# Questions and Answers on a Nanobody Against a DUF7352 Domain-Containing Protein

The surface this binder covers is a patch of two neighboring strand segments and the loops beside them, mixing greasy, polar and charged side chains. It belongs to a DUF7352 domain-containing protein from a marine sediment metagenome. The binder is a nanobody. Everything said here about structure and binding is computed; nothing has been measured.

Target sequence: MKAVWKYPTKPDIFGHELPEGAQVVHFDMQHGEPTMWVLVDTDAPLDQRPFLVAGTGHELPVDARYIASCIDRELGLVWHLFEPLAGGH
Starting binder sequence: QVQLQESGGGLEQAGDSLRLSCAASGLTSSSNVIGWFRQAPGKEREFVAYILLKNGITYYTNSVKGRFTISRDNAKNTVYLQMNSLKPEDTAVYYCARIKSWYAASATISVAYWGQGTQVTVSS

This is the structural model for those sequences.
């Protein structure tokens, strides 16, 4: 079965256990926090997936693939979501 | 179904060493994150260390850095906690856990599954 689940994000590197093949489909502010929405196969086995959130102008601590950005309009901040490349976190 | 079985607990004297083992079965991916937690009498369960099974990267709580080492043997699906320079303050039930979510910035950790626990007692 396919579903869209949501997961909290925090600045710097973090990880979540996700169904295999999960794809981030949205990244936006919800309730004052940057949140990622993930399209999942709910029957797939679980896999640990690392992510990275960085602000504009911040150096990335690891090589990573860009996913999406969102704007915190209340504070004027812009957040960028990445997935670290293999061999990192 | 995932199962975690701790072993190696016991009674030790301060300054001694002890190695705990966590045998993990039912894991479907080498990318799992396994950790150790402990609970002393009358206290909340606290984080000790975790290891990312895929690449071997580790993280430790400050009170055990330099004394404890978490490691893995992926061929045996086993995670170890080597505890050196034991102190009476290390007395606790030690739990192995599969980690659901982890955050480097906040030391926040969510657990998907707990082991049964193994008692470690350190006397002076």
């Amino acid at each position: 079965m396919k579903a869209v689940w949501k997961y909290p994000t925090k600045p710097d590197i973090f990880g979540h256990e996700l169904p295999e093949g999960a794809q981030v489909v949205h990244f936006d502010m919800q309730h004052g926090e940057p949140t990622m929405w993930v399209l999942v196969d709910t029957d797939a086995p679980l896999d640990q997936r690392p992510f990275l959130v960085a602000g504009t102008g911040h150096e990335l601590p690891v090589d990573a693939r860009y996913i999406a950005s969102c704007i915190d309009r209340e504070l004027g901040l812009v957040w960028h979501l990445f997935e670290p490349l293999a061999g990192g976190h | 179904q995932v199962q975690l079985q701790e072993s190696g607990g016991g009674l030790e004297q301060a300054g001694d060493s002890l190695r705990l083992s966590c045998a993990a079965s039912g894991l479907t991916s080498s990318s799992n994150v396994i950790g150790w937690f402990r609970q002393a009498p009358g206290k909340e369960r606290e984080f000790v260390a975790y290891i990312l099974l895929k690449n071997g990267i580790t993280y430790y709580t400050n009170s055990v850095k330099g004394r404890f080492t978490i490691s893995r043997d992926n061929a045996k699906n086993t995670v170890y906690l080597q505890m050196n320079s034991l102190k009476p303050e290390d007395t606790a039930v030690y739990y192995c856990a599969r980690i659901k979510s982890w955050y480097a910035a906040s030391a926040t950790i969510s657990v998907a599954y707990w082991g049964q626990g193994t008692q470690v007692t350190v006397s002076s």

Residues are numbered straight along each chain, not by an antibody scheme. On the target, one segment runs through I13, F14, G15, H16 and E17, and the other through D47, Q48, R49 and P50. Loop residues K10, P11, D12, G88 and H89 lie at the edges. The binder's third loop (CDR3) does most of the work: W102 covers I13, F14 and G15, while Y103 covers K10, F14 and H16. The first loop (CDR1) reaches D47 and Q48. Each mutant below is compared with the baseline, the best design so far.

1. Q: What happens when the starting design takes two mutations together, S31→R in CDR1 and A107→E in CDR3? A: Predicted affinity is higher, so both mutations enter the baseline. S31 hydrogen-bonds to D47 and to the backbone of Q48. R31 keeps the Q48 bond, forms a salt bridge with D47 and packs against both residues, though it also sits near the like-charged R49. Position 107 has no lasting target contact before or after. The new charge pairing may help, but the two mutations are not separated here.

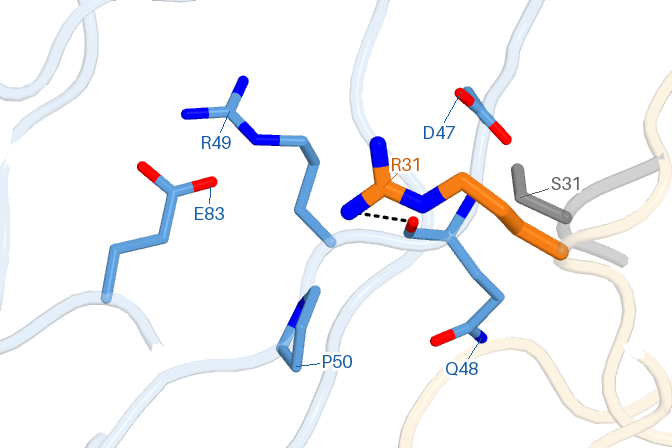
S31→R in close-up, with the old side chain gray, the new one orange, and target residues including D47, Q48 and R49 blue. The close-ups each come from a single predicted structure, whose polar contacts are dashed; only those that persist from model to model count as bonds in the text.

2. Q: How does the baseline respond to V33→G in CDR1 combined with W102→F in CDR3? A: This mutant is predicted to weaken binding, and the baseline stays. V33 packs against Q48, a contact that glycine almost entirely gives up. W102 covers I13, F14 and G15 and hydrogen-bonds to Q48; F102 retains only its backbone pairing with G15. R31 gains a salt bridge with E20, which evidently does not compensate. Lost nonpolar contact is a likely reason, but the pair cannot be split.

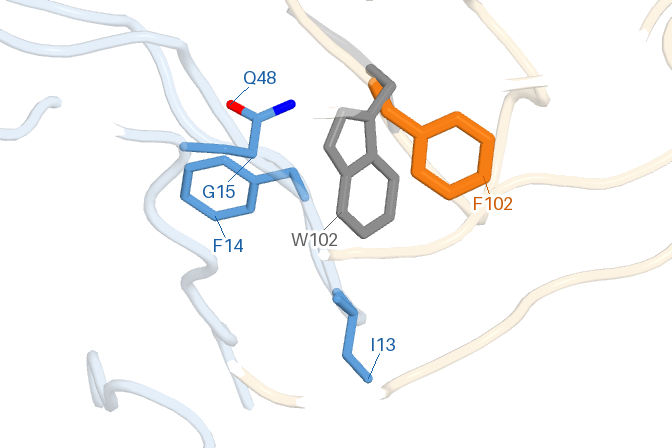
W102→F in close-up, with target residues I13, F14, G15 and Q48.

3. Q: What does R31→S do, restoring the original serine while E107 remains? A: Almost nothing: predicted affinity is about the same, and the baseline keeps R31. Serine gives up the salt bridge and the packing but still hydrogen-bonds to D47 and to the backbone of Q48. It also removes the positive charge near R49, so gain and cost may roughly cancel. The earlier improvement therefore does not clearly depend on arginine, and the contacts of E107 do not explain it either.

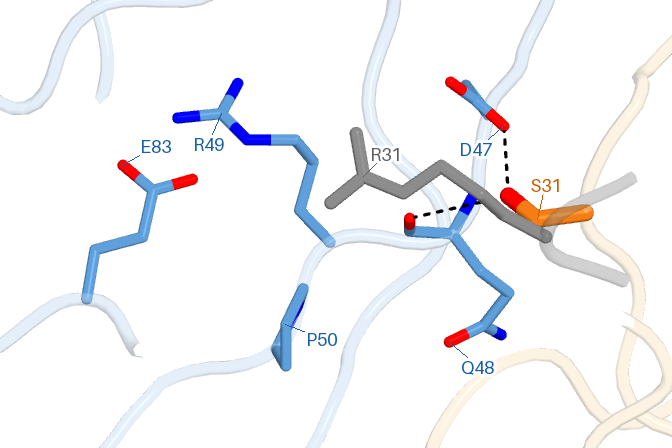
R31→S in close-up, with target residues including D47, Q48 and R49.

4. Q: Can residue 104 in CDR3 be larger, as in A104→L? A: The change is computed to be unfavorable, and alanine stays in the baseline. Both residues pair backbone to backbone with I13, and leucine even adds side-chain packing there. Meanwhile A105 gains contact with D12, and R31 loses its packing against Q48. The extra bulk probably costs more than the added contact returns.

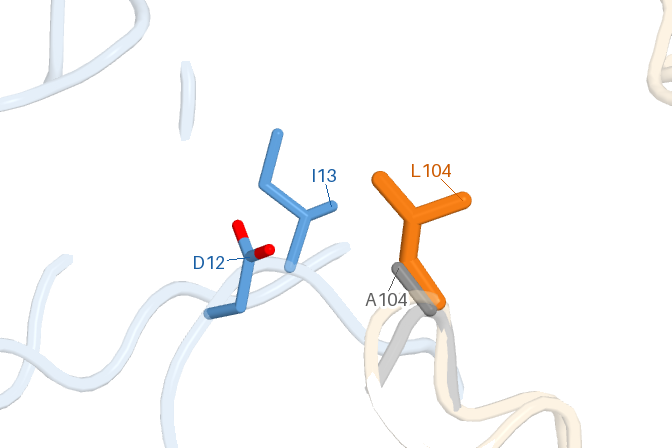
A104→L in close-up, with target residues D12 and I13.

5. Q: What if K100 in CDR3 loses its charge through K100→V? A: Predicted affinity is much lower, so the mutation is not kept. K100 pairs with E17 backbone to backbone, and its backbone also bonds to Q48. For V100 the model finds no dependable placement, so its contacts cannot be described. Valine lacks lysine's positive charge, which may suit the acidic E17 nearby.

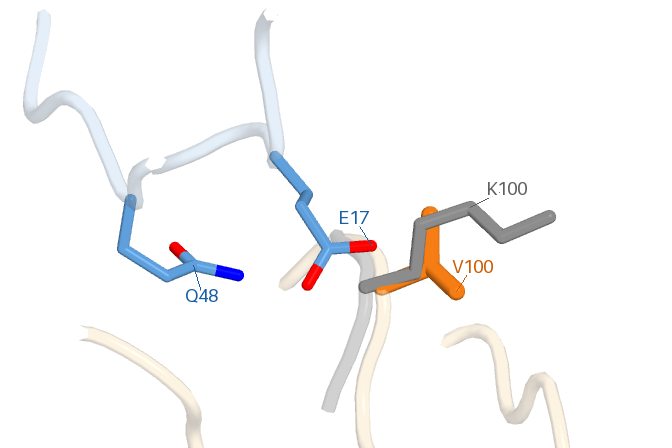
K100→V in close-up, with target residues E17 and Q48.

6. Q: How does the baseline fare with S101→R and A112→H, both in CDR3? A: Together they are predicted to weaken binding greatly, and neither is carried forward. S101 hydrogen-bonds to H16, while A112 only grazes E17. The modelled placement of the mutant is too uncertain to show what replaces these contacts. Arginine is far bulkier than serine and may not fit beside H16, but histidine's share is unknown.

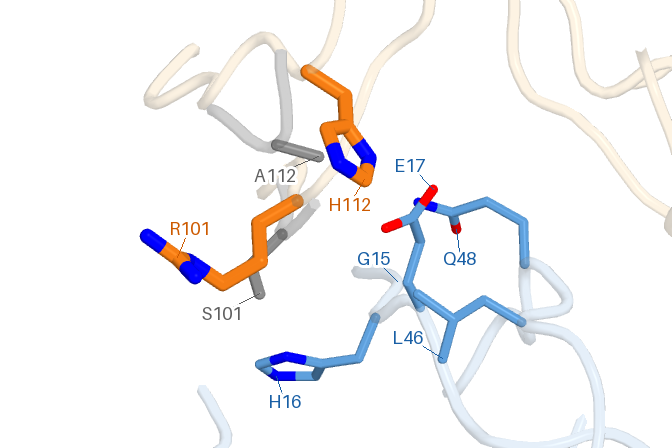
S101→R and A112→H in close-up, with target residues including H16, E17 and Q48.

7. Q: Does a different aromatic residue serve at 102 when W102→Y is paired with A104→M? A: The pair is computed to be strongly unfavorable, leaving the baseline unchanged. Y102 still covers F14 and G15 and now touches Q48, but it loses contact with I13 and the hydrogen bond to Q48. M104 keeps its backbone pairing with I13 and adds packing. In CDR1, S29 loses its bond to D47, and R31 loses its contacts with Q48. Tyrosine's smaller ring system may cover less, though methionine could also contribute.

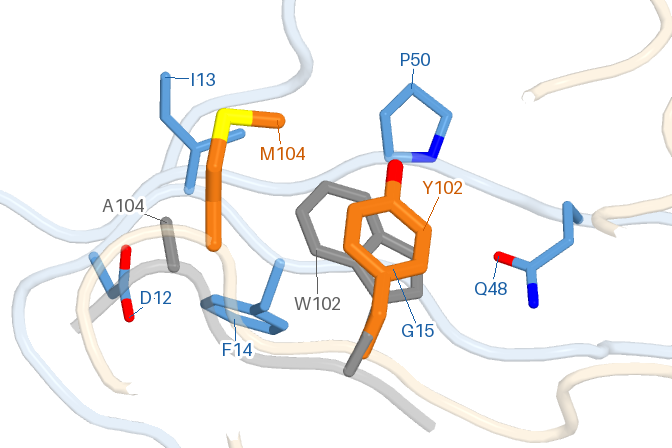
W102→Y and A104→M in close-up, with target residues including I13, F14, G15 and Q48.

8. Q: What follows from R31→N in CDR1 together with I99→P in CDR3? A: A large drop in predicted affinity follows, and both mutations are left out. Asparagine has no charge to pair with D47. I99 contributes a backbone hydrogen bond to Q48, which proline's rigid ring may disturb. No trustworthy placement emerges for this mutant, so the blame cannot be divided.

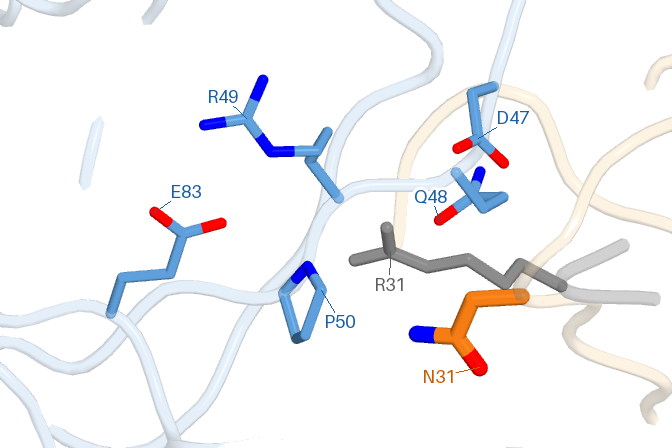
R31→N in close-up, with target residues including D47, Q48 and R49.

9. Q: If residue 104 becomes smaller instead, through A104→G, what changes? A: The mutation is predicted to weaken binding severely, and A104 remains. Alanine pairs with I13 through its backbone; where glycine would sit is not modelled with confidence. Glycine lacks even alanine's small side chain, so some bulk may be needed here.

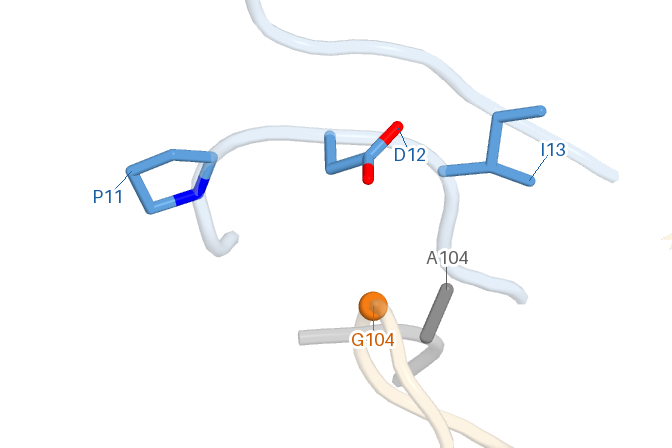
A104→G in close-up, with target residues P11, D12 and I13.

10. Q: What do Y103→R and S106→D do to the CDR3 contacts around K10? A: This mutant is computed to be highly unfavorable, and the baseline holds. Y103 packs against K10, F14 and H16, and S106 also rests on K10. The mutant has no reliable modelled pose. Arginine removes an aromatic ring and brings a positive charge toward K10, a plausible cost, but the effect of aspartate is not isolated.

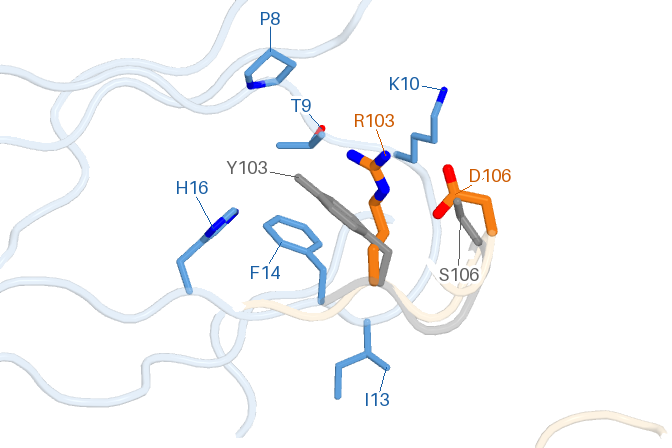
Y103→R and S106→D in close-up, with target residues including K10, F14 and H16.

11. Q: What is the effect of trimming I99 slightly, through I99→V in CDR3? A: Predicted affinity is higher, and V99 joins R31 and E107 in the baseline. The listed contact is the same before and after: a backbone hydrogen bond to Q48. The contacts at this position therefore do not explain the gain.

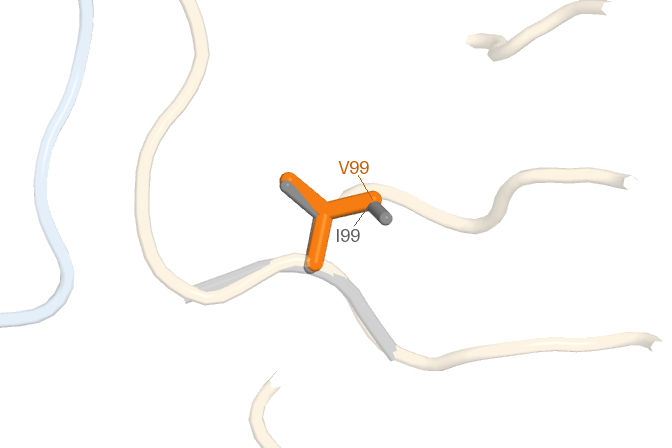
I99→V in close-up, with no target residue close enough to be drawn.

12. Q: On this updated baseline, what do W102→F and T108→R do together? A: They are predicted to weaken binding greatly and are not adopted. F102 still covers I13, F14 and G15 but loses the hydrogen bond to Q48, and S101 loses its bond to H16. T108 packs against K10, whereas R108 has no lasting target contact. Like charges may keep arginine away from K10, but this pair does not show which mutation matters more.

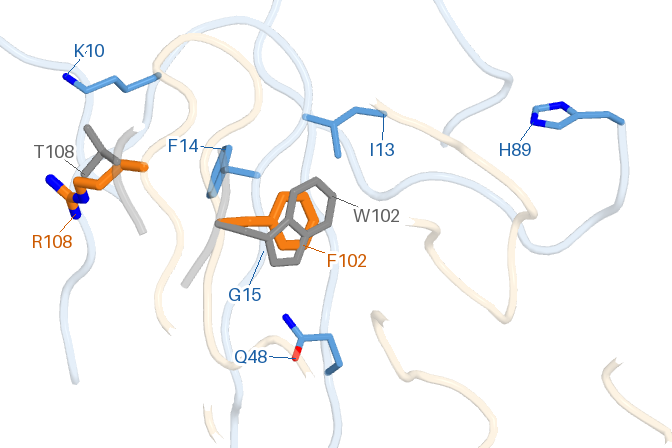
W102→F and T108→R in close-up, with target residues including K10, I13, F14 and Q48.

13. Q: How does N55→T in CDR2 combine with A104→L in CDR3? A: Predicted affinity is much lower, and the baseline is unchanged. N55 only brushes G88 and H89, and T55 has no stable target contact. At 104, both residues pair with the backbone of I13 and pack against it. Leucine's added size is a possible cause, though threonine's part is unresolved.

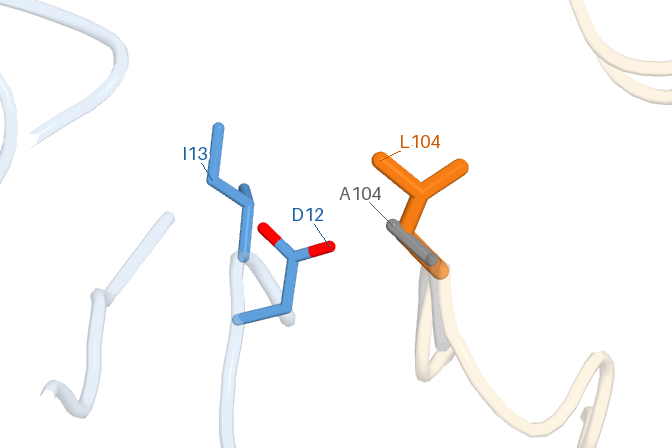
A104→L in close-up, with target residues D12 and I13.

14. Q: What does W102→F do on its own? A: Alone, it is computed to be strongly unfavorable, so W102 stays. Packing on I13, F14 and G15 survives, as does the backbone pairing with G15. The hydrogen bond to Q48 disappears, as does the one between S101 and H16. R31 and L52 gain contacts, with no net benefit. Phenylalanine is smaller and less polar than tryptophan, which probably explains part of the loss.

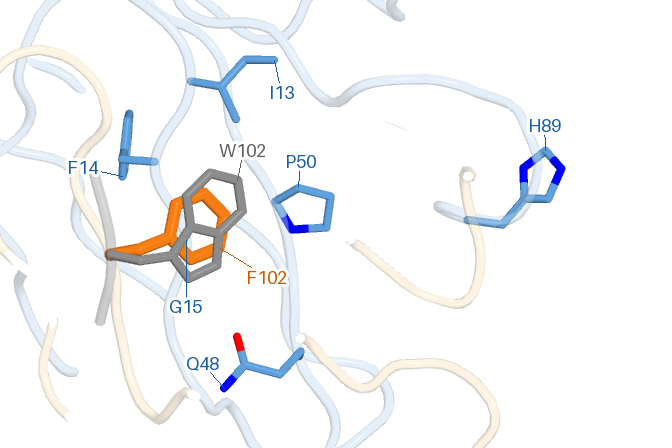
W102→F in close-up, with target residues including I13, F14, G15 and Q48.

15. Q: Does K100→V fare differently alongside W102→F? A: No benefit appears: the pair is predicted to weaken binding greatly and is set aside. This time V100 is placed, keeping its backbone bonds to E17 and Q48 and packing against E17. F102 again lacks the bond to Q48. Lysine's missing charge may matter, but W102→F alone already brings a large loss.

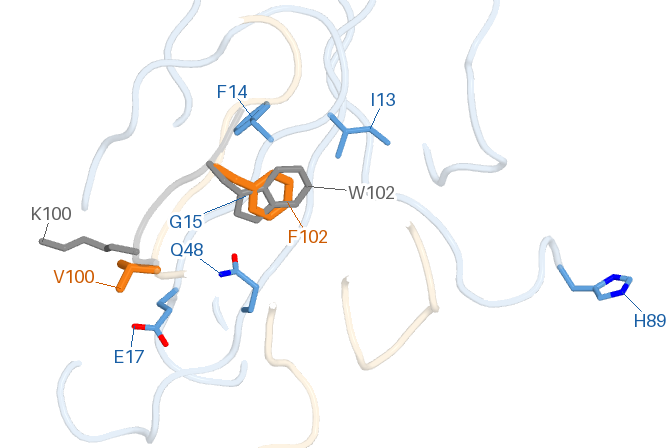
W102→F and K100→V in close-up, with target residues including F14, G15, E17 and Q48.

16. Q: With V99 in place, how does A104→L behave by itself? A: It is computed to be highly unfavorable, and alanine is retained. Leucine keeps both the backbone pairing and the packing on I13. W102 gains contact with P50, A105 gains contact with D12, and R31 moves out of R49's reach. These apparent gains do not explain the loss; leucine's bulk remains the likeliest cause.

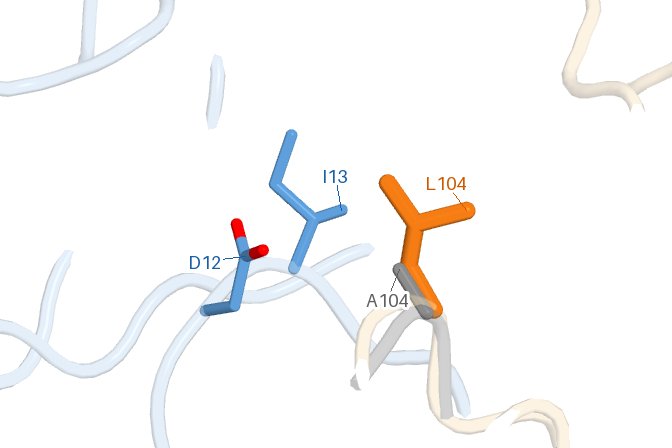
A104→L in close-up, with target residues D12 and I13.

17. Q: What if N55→T accompanies W102→F? A: Predicted affinity falls sharply, and neither mutation is kept. T55 now packs against A86, and I57 reaches I13. F102 holds its nonpolar contacts but not the hydrogen bond to Q48, and S101 again loses H16. The new CDR2 contacts evidently do not offset the loss expected from phenylalanine.

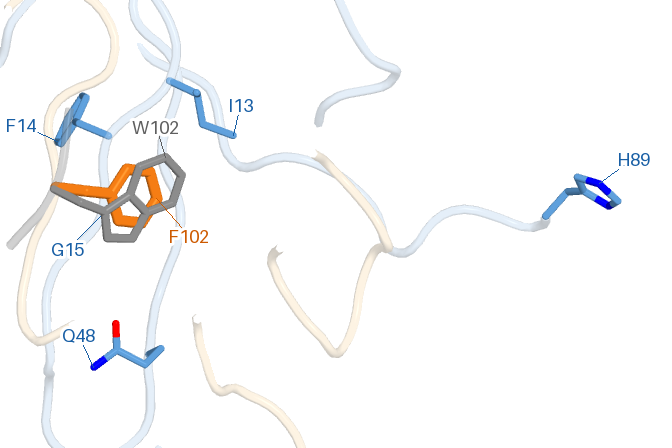
W102→F in close-up, with target residues including I13, F14, G15 and Q48.

18. Q: Can a non-aromatic residue fill position 102, as in W102→L with A105→V? A: The pair is predicted to weaken binding greatly, and the baseline stands. A105 sits lightly against P11, D12 and I13. Neither new residue has a dependable modelled position. Leucine lacks tryptophan's broad aromatic surface, a likely cost, though valine's contribution cannot be separated.

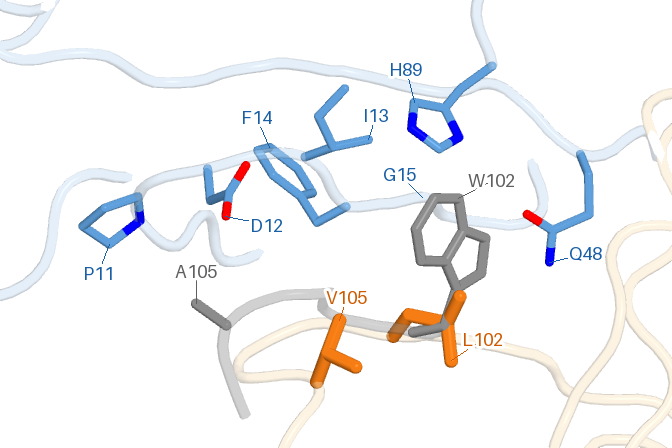
W102→L and A105→V, laid onto the earlier design's pose, with target residues including I13, F14, G15 and Q48.

The best design overall carries S31→R, A107→E and I99→V. Its predicted affinity is far higher than that of the start, with moderate confidence in the modelled interface.

Final binder sequence: QVQLQESGGGLEQAGDSLRLSCAASGLTSSRNVIGWFRQAPGKEREFVAYILLKNGITYYTNSVKGRFTISRDNAKNTVYLQMNSLKPEDTAVYYCARVKSWYAASETISVAYWGQGTQVTVSS

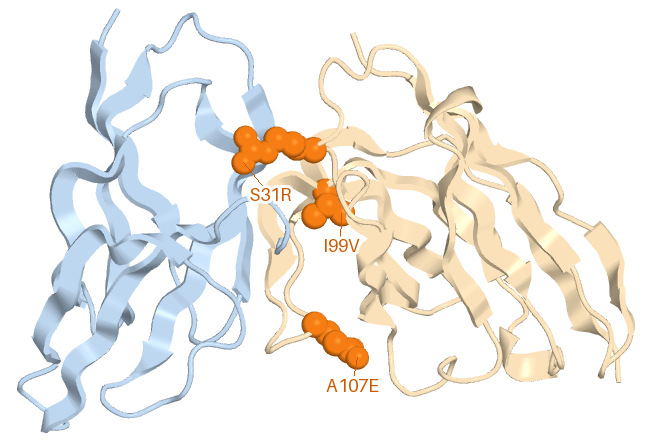
The whole final complex, with the target pale blue, the binder pale orange, and side chains that differ from the start shown as orange spheres.

Q: What does this target want from a binder? A: The predictions favor a CDR3 that lies along I13 to E17 and also reaches Q48. Position 102 wants tryptophan: phenylalanine alone is predicted to cost much, and tyrosine and leucine fare badly in pairs. Position 104 wants alanine, since both leucine and glycine are unfavorable alone. Lysine is favored at 100, near E17, and valine is preferred to isoleucine at 99, for reasons the contacts do not show.

Other lessons are softer. Serine at 101 and tyrosine at 103 look worth keeping, but their replacements were tested only in pairs. The same holds for V33, T108 and N55. At 31, arginine and serine are predicted to perform about equally beside D47, so a salt bridge there is no guaranteed gain. The benefit seen with E107 has no contact to explain it. R98, which forms a salt bridge with E17, and S29, which bonds to D47, were never varied. Above all, the predictions advise against shrinking W102, changing the size of A104, or counting new contacts as proof of tighter binding.